User: The target is the DUF7662 domain-containing protein from Phenylobacterium sp., possibly just one domain of it.

Target sequence: MGKYDPLRAYLRRKRGEPVELSFDDLERILHALLPKGAQHHDWWSNDVADDAKTVQHHAWLDAGYEATLLPGERVSFRRRSPPA

Starting nanobody, numbered sequentially: EVQLVESGGGLVQPGGSLRLSCAASDYGSIFHAMGWYRQAPGKGREFVAAIFWSGSIYYADSVKGRFTISRDNSKNTVYLQMNSLRAEDTAVYYCAATLLSDLDVDYWGQGTQVTVSS

Folding the sequences together gives this model.
Amino acid sequence: MGKYDPLRAYLRRKRGEPVELSFDDLERILHALLPKGAQHHDWWSNDVADDAKTVQHHAWLDAGYEATLLPGERVSFRRRSPPA
Amino acid sequence: EVQLVESGGGLVQPGGSLRLSCAASDYGSIFHAMGWYRQAPGKGREFVAAIFWSGSIYYADSVKGRFTISRDNSKNTVYLQMNSLRAEDTAVYYCAATLLSDLDVDYWGQGTQVTVSS
């Protein structure tokens, strides 16, 4: 059971709908603290190669989402849709 | 227990406007998100618009520039201003909300019919 599996499960339940979560919201979903690295945009990057993905990248990418770190310790999750 | 009550649906000609309202019965709750979804006959339910506790607003691509979501000062009532309506906007529109205290539970209204027909 991975640390970020609760986030993946949460996002799968949202089924591609836009989701915005504060760090506090995320920590409640995870039942754990985010690491200091989550303060940096690179931690939330979506353009990682499959062999370079870490456990947190799988949480939202495998749920079909892209993440964007926002000001004020918030994260926007939007569906990773192919072009029309 | 939170109950959501939609209003403002009806019959309108193409190019017309309607304003939907959704009022929550529980004035003590703080909503993480409130928004609108719709379901046309023979189709799945689709996201329309949402406003989050932070004030951030999101729209489906199909309604951007035509629909505007807003919220009253109490943050217990949300509105959807629908302009430039098209036949493909015909659907039952549902209000939905998520409590700030319980992110796993969604509340849904019973829906209001919007019909766009010449």
């Amino acid at each position: 059971m991975g640390k970020y599996d609760p986030l993946r499960a949460y996002l799968r339940r949202k089924r591609g709908e836009p989701v915005e979560l504060s760090f506090d919201d995320l920590e409640r979903i995870l039942h754990a603290l985010l690491p200091k690295g989550a303060q940096h945009h690179d931690w939330w990057s979506n353009d990682v190669a499959d062999d370079a993905k870490t456990v947190q990248h799988h949480a939202w990418l495998d749920a079909g989402y892209e993440a964007t770190l926002l000001p004020g310790e918030r994260v926007s999750f939007r569906r990773r849709s192919p072009p029309a | 227990e939170v109950q959501l009550v939609e209003s403002g649906g009806g019959l309108v000609q193409p190019g017309g406007s309607l304003r939907l309202s959704c009022a929550a019965s529980d004035y003590g709750s703080i909503f993480h998100a409130m928004g609108w979804y719709r379901q046309a006959p023979g189709k799945g339910r689709e996201f329309v618009a949402a406003i989050f506790w932070s004030g951030s607003i999101y729209y489906a691509d199909s309604v951007k520039g035509r629909f505007t979501i807003s919220r009253d000062n109490s943050k217990n009532t949300v509105y959807l201003q629908m302009n430039s309506l098209r036949a493909e906007d015909t659907a039952v529109y549902y209000c939905a909300a998520t409590l700030l205290s319980d992110l796993d539970v969604d509340y849904w209204g019973q829906g209001t019919q919007v019909t766009v027909s010449s």

Model: The structures and binding changes described here are all a computational model's predictions, not experimental observations.

User: The first mutant changes the binder's H to Y at position 32, F to T at position 52 and Y to V at position 58. What do the original residues touch?

Model: H32, in CDR1, hydrogen-bonds to the backbone of target E20. In CDR2, F52 rests against target V19 and E20, while Y58 lies against P18, E20 and R78 and hydrogen-bonds to E20 and S76. The mutant is computed to be strongly unfavorable, with no reliable binding pose. Losing two aromatic rings may strip the cover from this target strand, but no single mutation can be blamed.

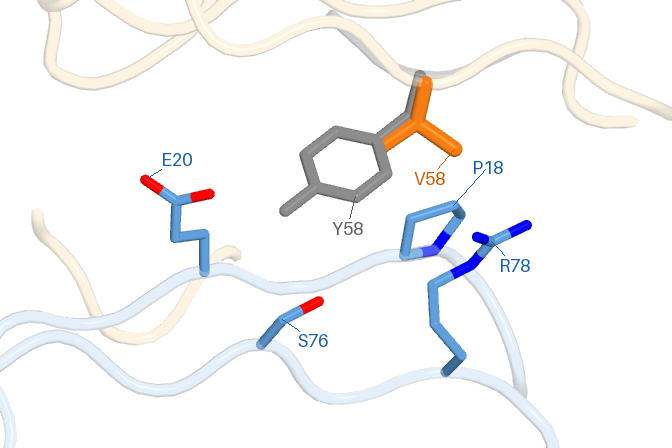
Y to V at position 58, overlaid on the earlier pose near target P18, E20, S76 and R78, with the old side chain gray, the new one orange and target residues blue. The close-ups each come from a single predicted structure, whose polar contacts are dashed; the text follows the consensus of the predictions, so the two can differ.

User: What about A to S at position 33?

Model: This CDR1 alanine has no lasting contact with the target. The mutation is favored by the calculation and gives a new running best. Serine makes no steady contact either, but binder H32 gains a hydrogen bond to target D25, and binder S101 a backbone hydrogen bond to target R28. The effect is probably indirect, perhaps through loop positioning.

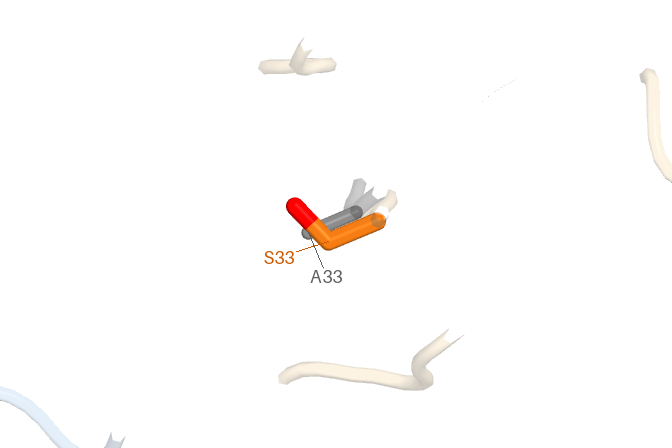
A to S at position 33, with no target residue close enough to draw.

User: With S33 kept, what does S to R at position 56 do?

Model: S56, in CDR2, hydrogen-bonds to target E20 and R74. The calculation strongly disfavors this mutant and finds no dependable pose. Those hydrogen bonds may be missed in this background, though arginine could in principle pair with E20, so the cause is unclear.

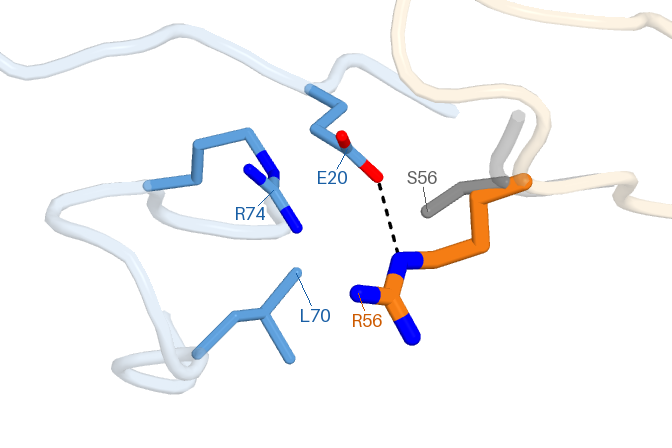
S to R at position 56, near target E20, L70 and R74.

User: And F to I at position 52?

Model: The binder's F52 ring sits against target V19 and E20. Isoleucine is computed to be highly unfavorable, leaving the binding pose uncertain. Both side chains are hydrophobic, so shape probably matters: a shorter, branched one may not cover the strand as a flat ring does.

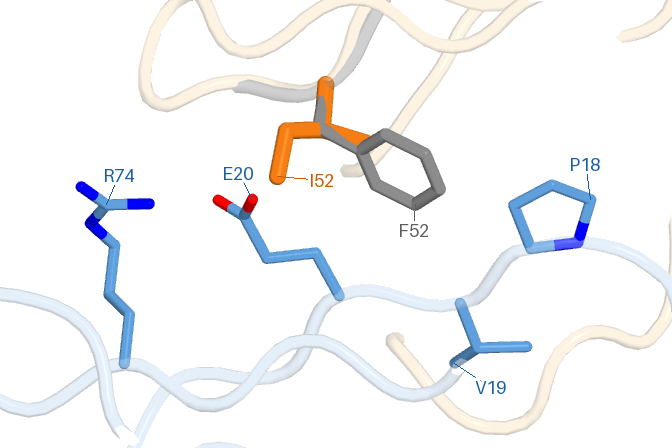
F to I at position 52, overlaid on the earlier pose near target P18, V19, E20 and R74.

User: How does S to Y at position 56 fare?

Model: It replaces the serine that bonds to target E20 and R74, and is heavily disfavored by the calculation. No credible pose emerges. Tyrosine's hydroxyl sits at the far end of a rigid ring and may be unable to reproduce serine's bonds.

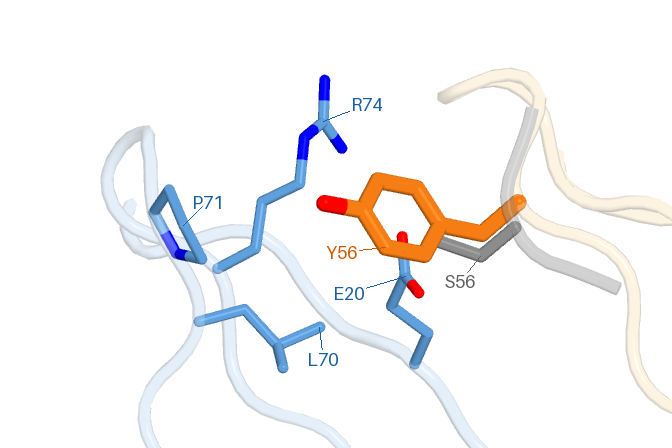
S to Y at position 56, near target E20, L70, P71 and R74.

User: Suppose we combine F to M at position 52, S to T at position 54 and D to S at position 102.

Model: F52 covers target V19 and E20, and its CDR2 neighbor S54 hydrogen-bonds to target E20 and leans on R74. D102, in CDR3, only grazes target R28. The combination is computed to be very unfavorable and yields no trustworthy pose. Losing the F52 ring again is a plausible cause, but the other mutations may contribute.

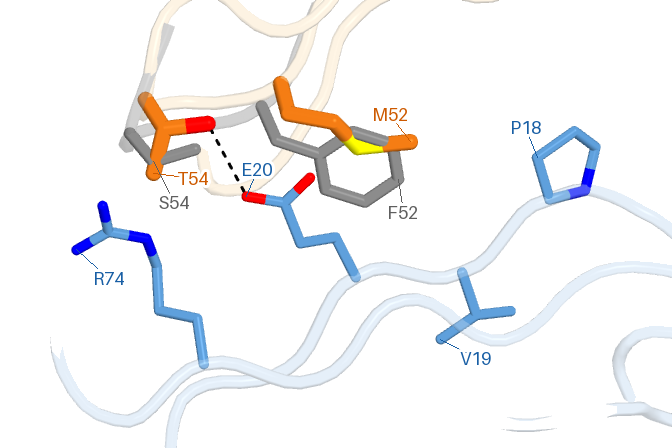
S to T at position 54 and F to M at position 52, near target P18, V19, E20 and R74.

User: What about H to R at position 32, Y to P at position 58 and S to K at position 101?

Model: H32 bonds to the target's E20 backbone and D25. Y58 contacts target P18, E20, S76 and R78, and the backbone of S101, in CDR3, bonds to target R28. The mutant is computed to be about neutral, so the running best stands.

R32 keeps the E20 bond and forms a salt bridge with D25. P58 still touches P18 and R78 but makes no hydrogen bonds, and K101 only brushes R28. Elsewhere, binder F52 gains contact with target P18, binder W53 with target R74, and binder L103's backbone bonds to target Y10. The binder's S54 loses its R74 packing and L100 its R28 bond. Gains and losses may cancel.

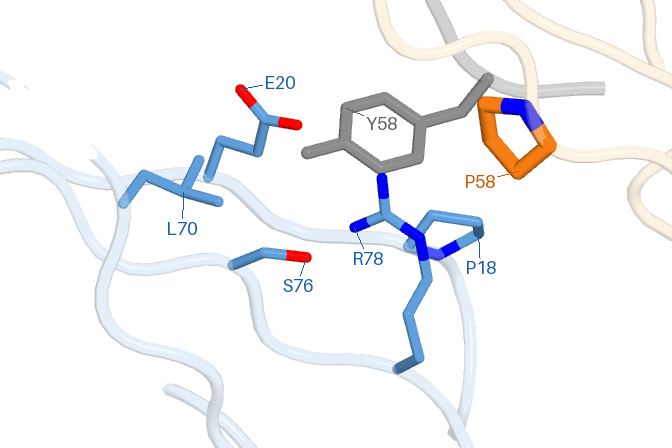
Y to P at position 58, near target P18, E20, L70, S76 and R78.

User: Next come S to A at position 29, S to R at position 56 and D to Y at position 104.

Model: S29, in CDR1, has no steady target contact. S56 bonds to target E20 and R74, and D104, in CDR3, forms a salt bridge with target R13. This mutant is computed to be favorable, and all three mutations enter the running best.

A29 makes no lasting contact. R56 forms a salt bridge with target E20 and lies against L70. Y104 nestles against target Y10 and R13, with a backbone hydrogen bond to R13, and binder L103 gains a backbone bond to target Y10. Since R56 alone is strongly disfavored, its effect evidently depends on its companions. Better anchoring of CDR3 may let it settle, but that is not isolated.

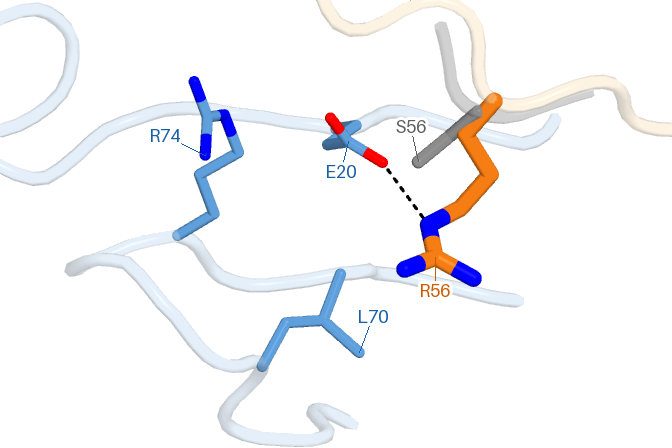
S to R at position 56, near target E20, L70 and R74.

User: On that background, what does S to P at position 101 do?

Model: S101 bonds to target R28 through its backbone. Proline is strongly disfavored by the calculation, with no well-defined pose. It lacks a backbone NH and restricts backbone angles, so it may distort CDR3.

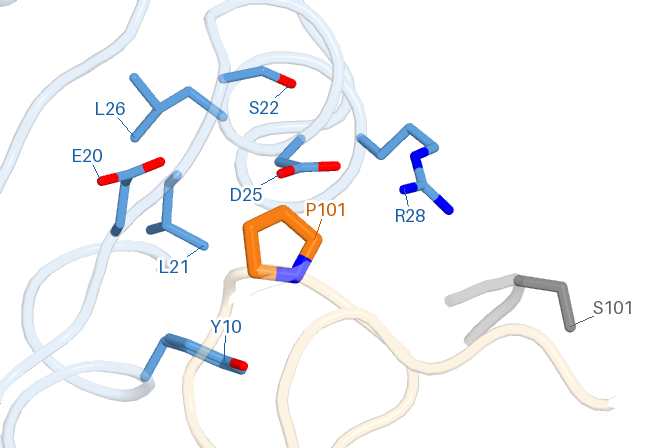
S to P at position 101, overlaid on the earlier pose near target Y10, D25 and R28.

User: And S to R at position 101?

Model: The same backbone bond to target R28 is at stake. The mutation is computed to make little difference and is not kept. R101 preserves the bond, suggesting that the backbone matters more here than the side chain.

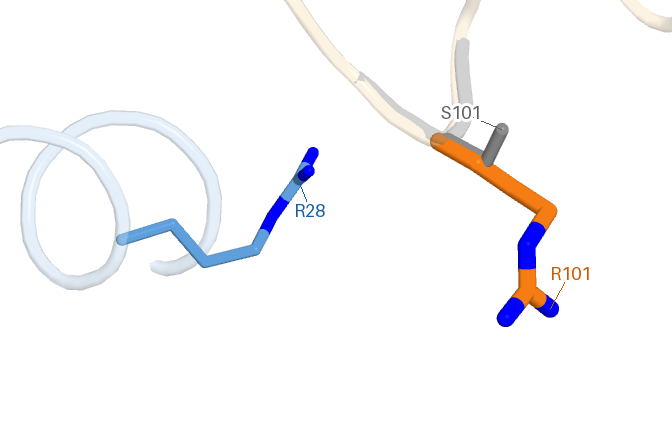
S to R at position 101, near target R28.

User: What if S to R at position 101 comes with W to S at position 53 and Y to F at position 104?

Model: S101 bonds to target R28, and W53, in CDR2, has no steady contact. Y104 lies against target Y10 and R13 and bonds to R13 through its backbone. The calculation neither favors nor disfavors this mutant, so the running best is unchanged.

S53 hydrogen-bonds to target R74, R101 keeps its bond, and binder L103 gains contact with target R28. F104 retains the R13 bond and rests against target Y10 and I29. The tyrosine hydroxyl seems dispensable, though the other mutations could mask a cost.

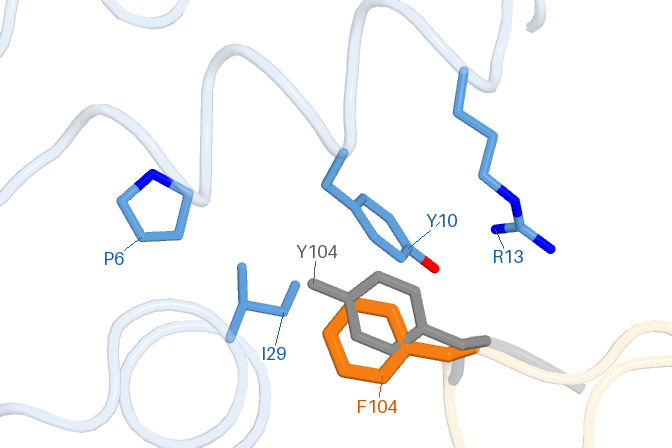
Y to F at position 104, near target P6, Y10, R13 and I29.

User: How about W to N at position 53?

Model: The binder's tryptophan has no consistent partner on the target. Asparagine is favored by the calculation and joins the running best. N53 hydrogen-bonds to target R74, while binder L103 gains contact with target R28 and binder S101 loses its bond there. A compact polar group probably suits the nearby arginine better than a large, idle ring.

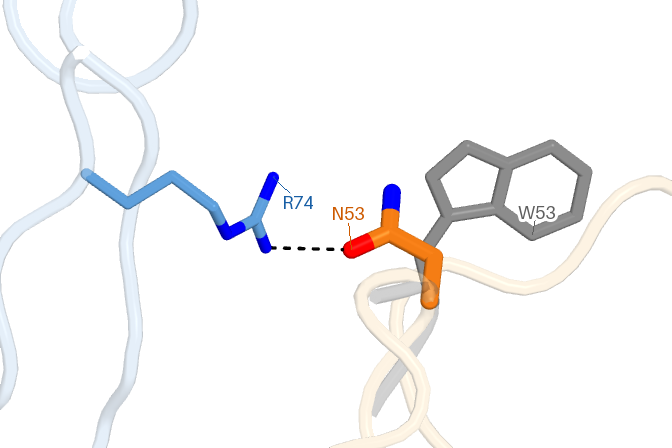
W to N at position 53, near target R74.

User: Now take S to V at position 54, R to W at position 56 and S to G at position 101.

Model: S54 bonds to target E20 and touches R74, R56 pairs with target E20 and touches L70, and S101 now only skims target R28. Together the mutations are computed to be sharply unfavorable, and the pose becomes unreliable. Removing two polar partners of E20 is a likely cause, though glycine could also loosen CDR3.

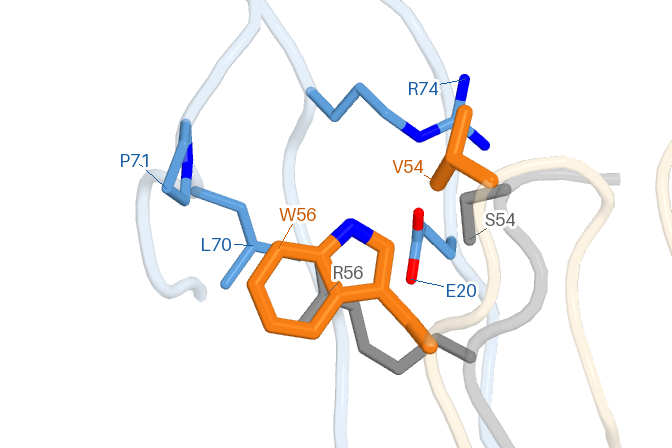
R to W at position 56 and S to V at position 54, near target E20, L70, P71 and R74.

User: What about S to L at position 54, Y to G at position 59 and D to L at position 106?

Model: S54 contacts target E20 and R74, and Y59, in CDR2, hardly reaches target R78. D106, in CDR3, forms a salt bridge with target K14. The calculation heavily disfavors the mutant and gives no convincing pose. Leucine can supply neither the hydrogen bond nor the salt bridge, and glycine may destabilize the binder's strand. Their shares cannot be separated.

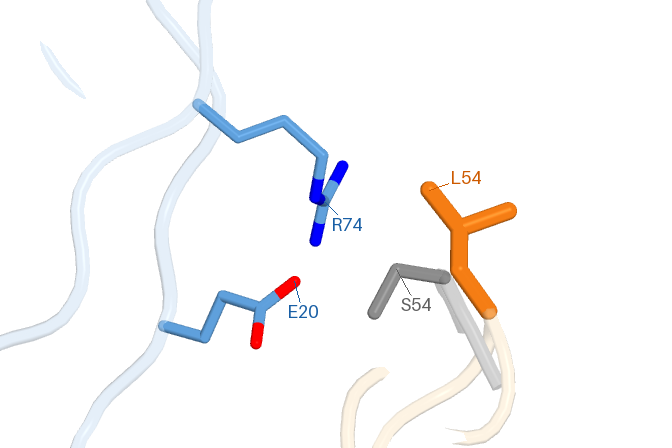
S to L at position 54, near target E20 and R74.

User: And L to K at position 103?

Model: L103, in CDR3, sits among target Y10, D25, R28 and I29, and its backbone bonds to Y10. Lysine is computed to be strongly unfavorable, with no secure pose. Despite the nearby D25, this spot probably needs a hydrophobic side chain, and partly burying a charge would be costly.

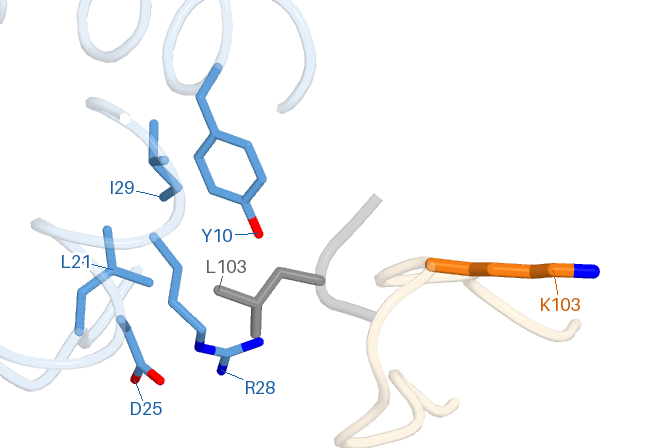
L to K at position 103, overlaid on the earlier pose near target Y10, L21, D25, R28 and I29.

User: What does S to Q at position 54 do?

Model: The binder's serine bonds to target E20 and fits against R74. Glutamine is greatly disfavored by the calculation, and no dependable pose remains. It can also form hydrogen bonds, so its length is the likelier problem. Threonine, valine and leucine here also appear only in disfavored mutants, consistent with a tight space.

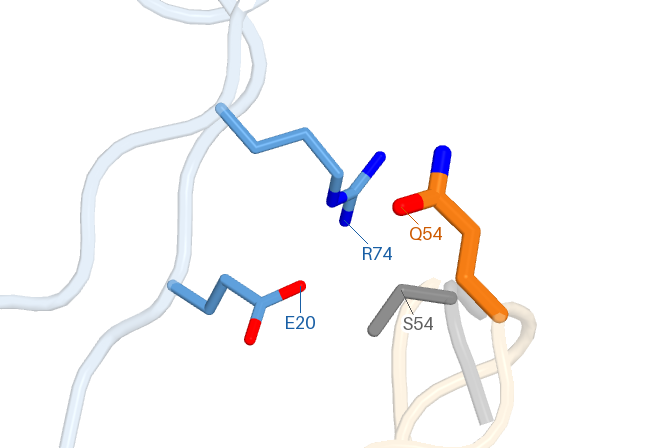
S to Q at position 54, overlaid on the earlier pose near target E20 and R74.

User: How about L to V at position 100, L to E at position 103 and Y to W at position 104?

Model: In CDR3, L100's backbone bonds to target R28, L103 sits among target Y10, D25, R28 and I29, and Y104 contacts target Y10 and R13. This mutant is computed to be very unfavorable, without a reliable pose. A charge at 103 is again a suspect, although valine or the bulkier tryptophan could also disturb the loop.

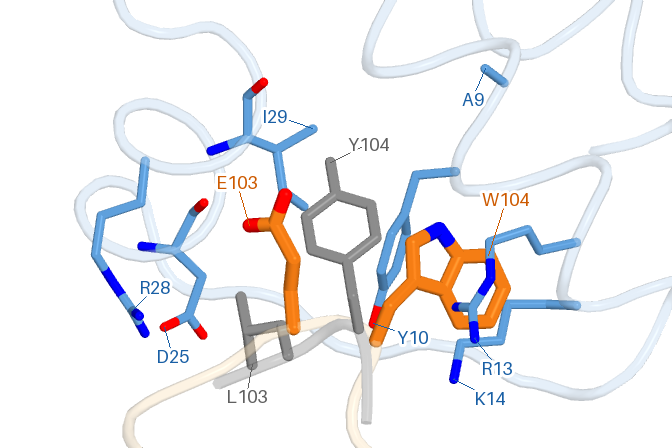
L to E at position 103 and Y to W at position 104, overlaid on the earlier pose near target Y10, R13, D25, R28 and I29.

User: Which design is best overall, and what does this target want?

Model: The best carries S to A at position 29, A to S at position 33, W to N at position 53, S to R at position 56 and D to Y at position 104. The calculation favors it greatly over the start, and its predicted interface is confident.

Final sequence: EVQLVESGGGLVQPGGSLRLSCAASDYGAIFHSMGWYRQAPGKGREFVAAIFNSGRIYYADSVKGRFTISRDNSKNTVYLQMNSLRAEDTAVYYCAATLLSDLYVDYWGQGTQVTVSS

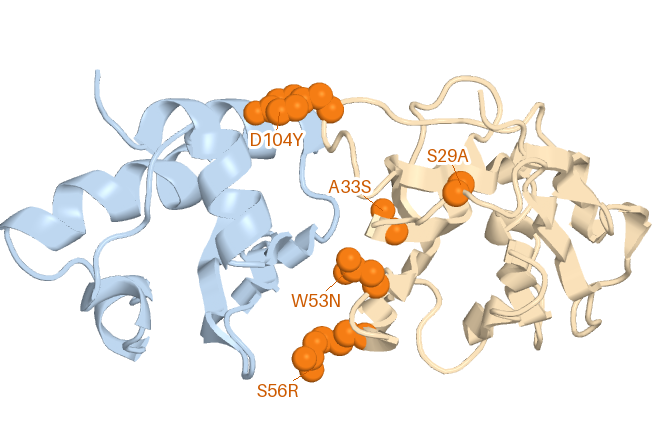
The whole final complex, with the target pale blue, the binder pale orange and side chains that differ from the start as orange spheres.

The predictions favor a binder that engages two patches. Around the target's E20 strand, they favor an aromatic F52, a small hydrogen-bonding S54 and a compact polar N53 facing target R74. Binder R56 pairs with target E20, but is favored only alongside A29 and Y104. Binder H32 and Y58 add hydrogen bonds, though both can be replaced in a neutral combination, and framework Y37 and F47 cover target E17 and P18.

On the target's helices, the predictions favor hydrophobic L103 between target Y10 and I29, with an aromatic residue at binder position 104. Binder D106 pairs with target K14, and L100's backbone bonds to target R28.

They argue against losing the ring at binder position 52, enlarging 54, or placing a bulky aromatic at 56, proline at 101 or a charge at 103.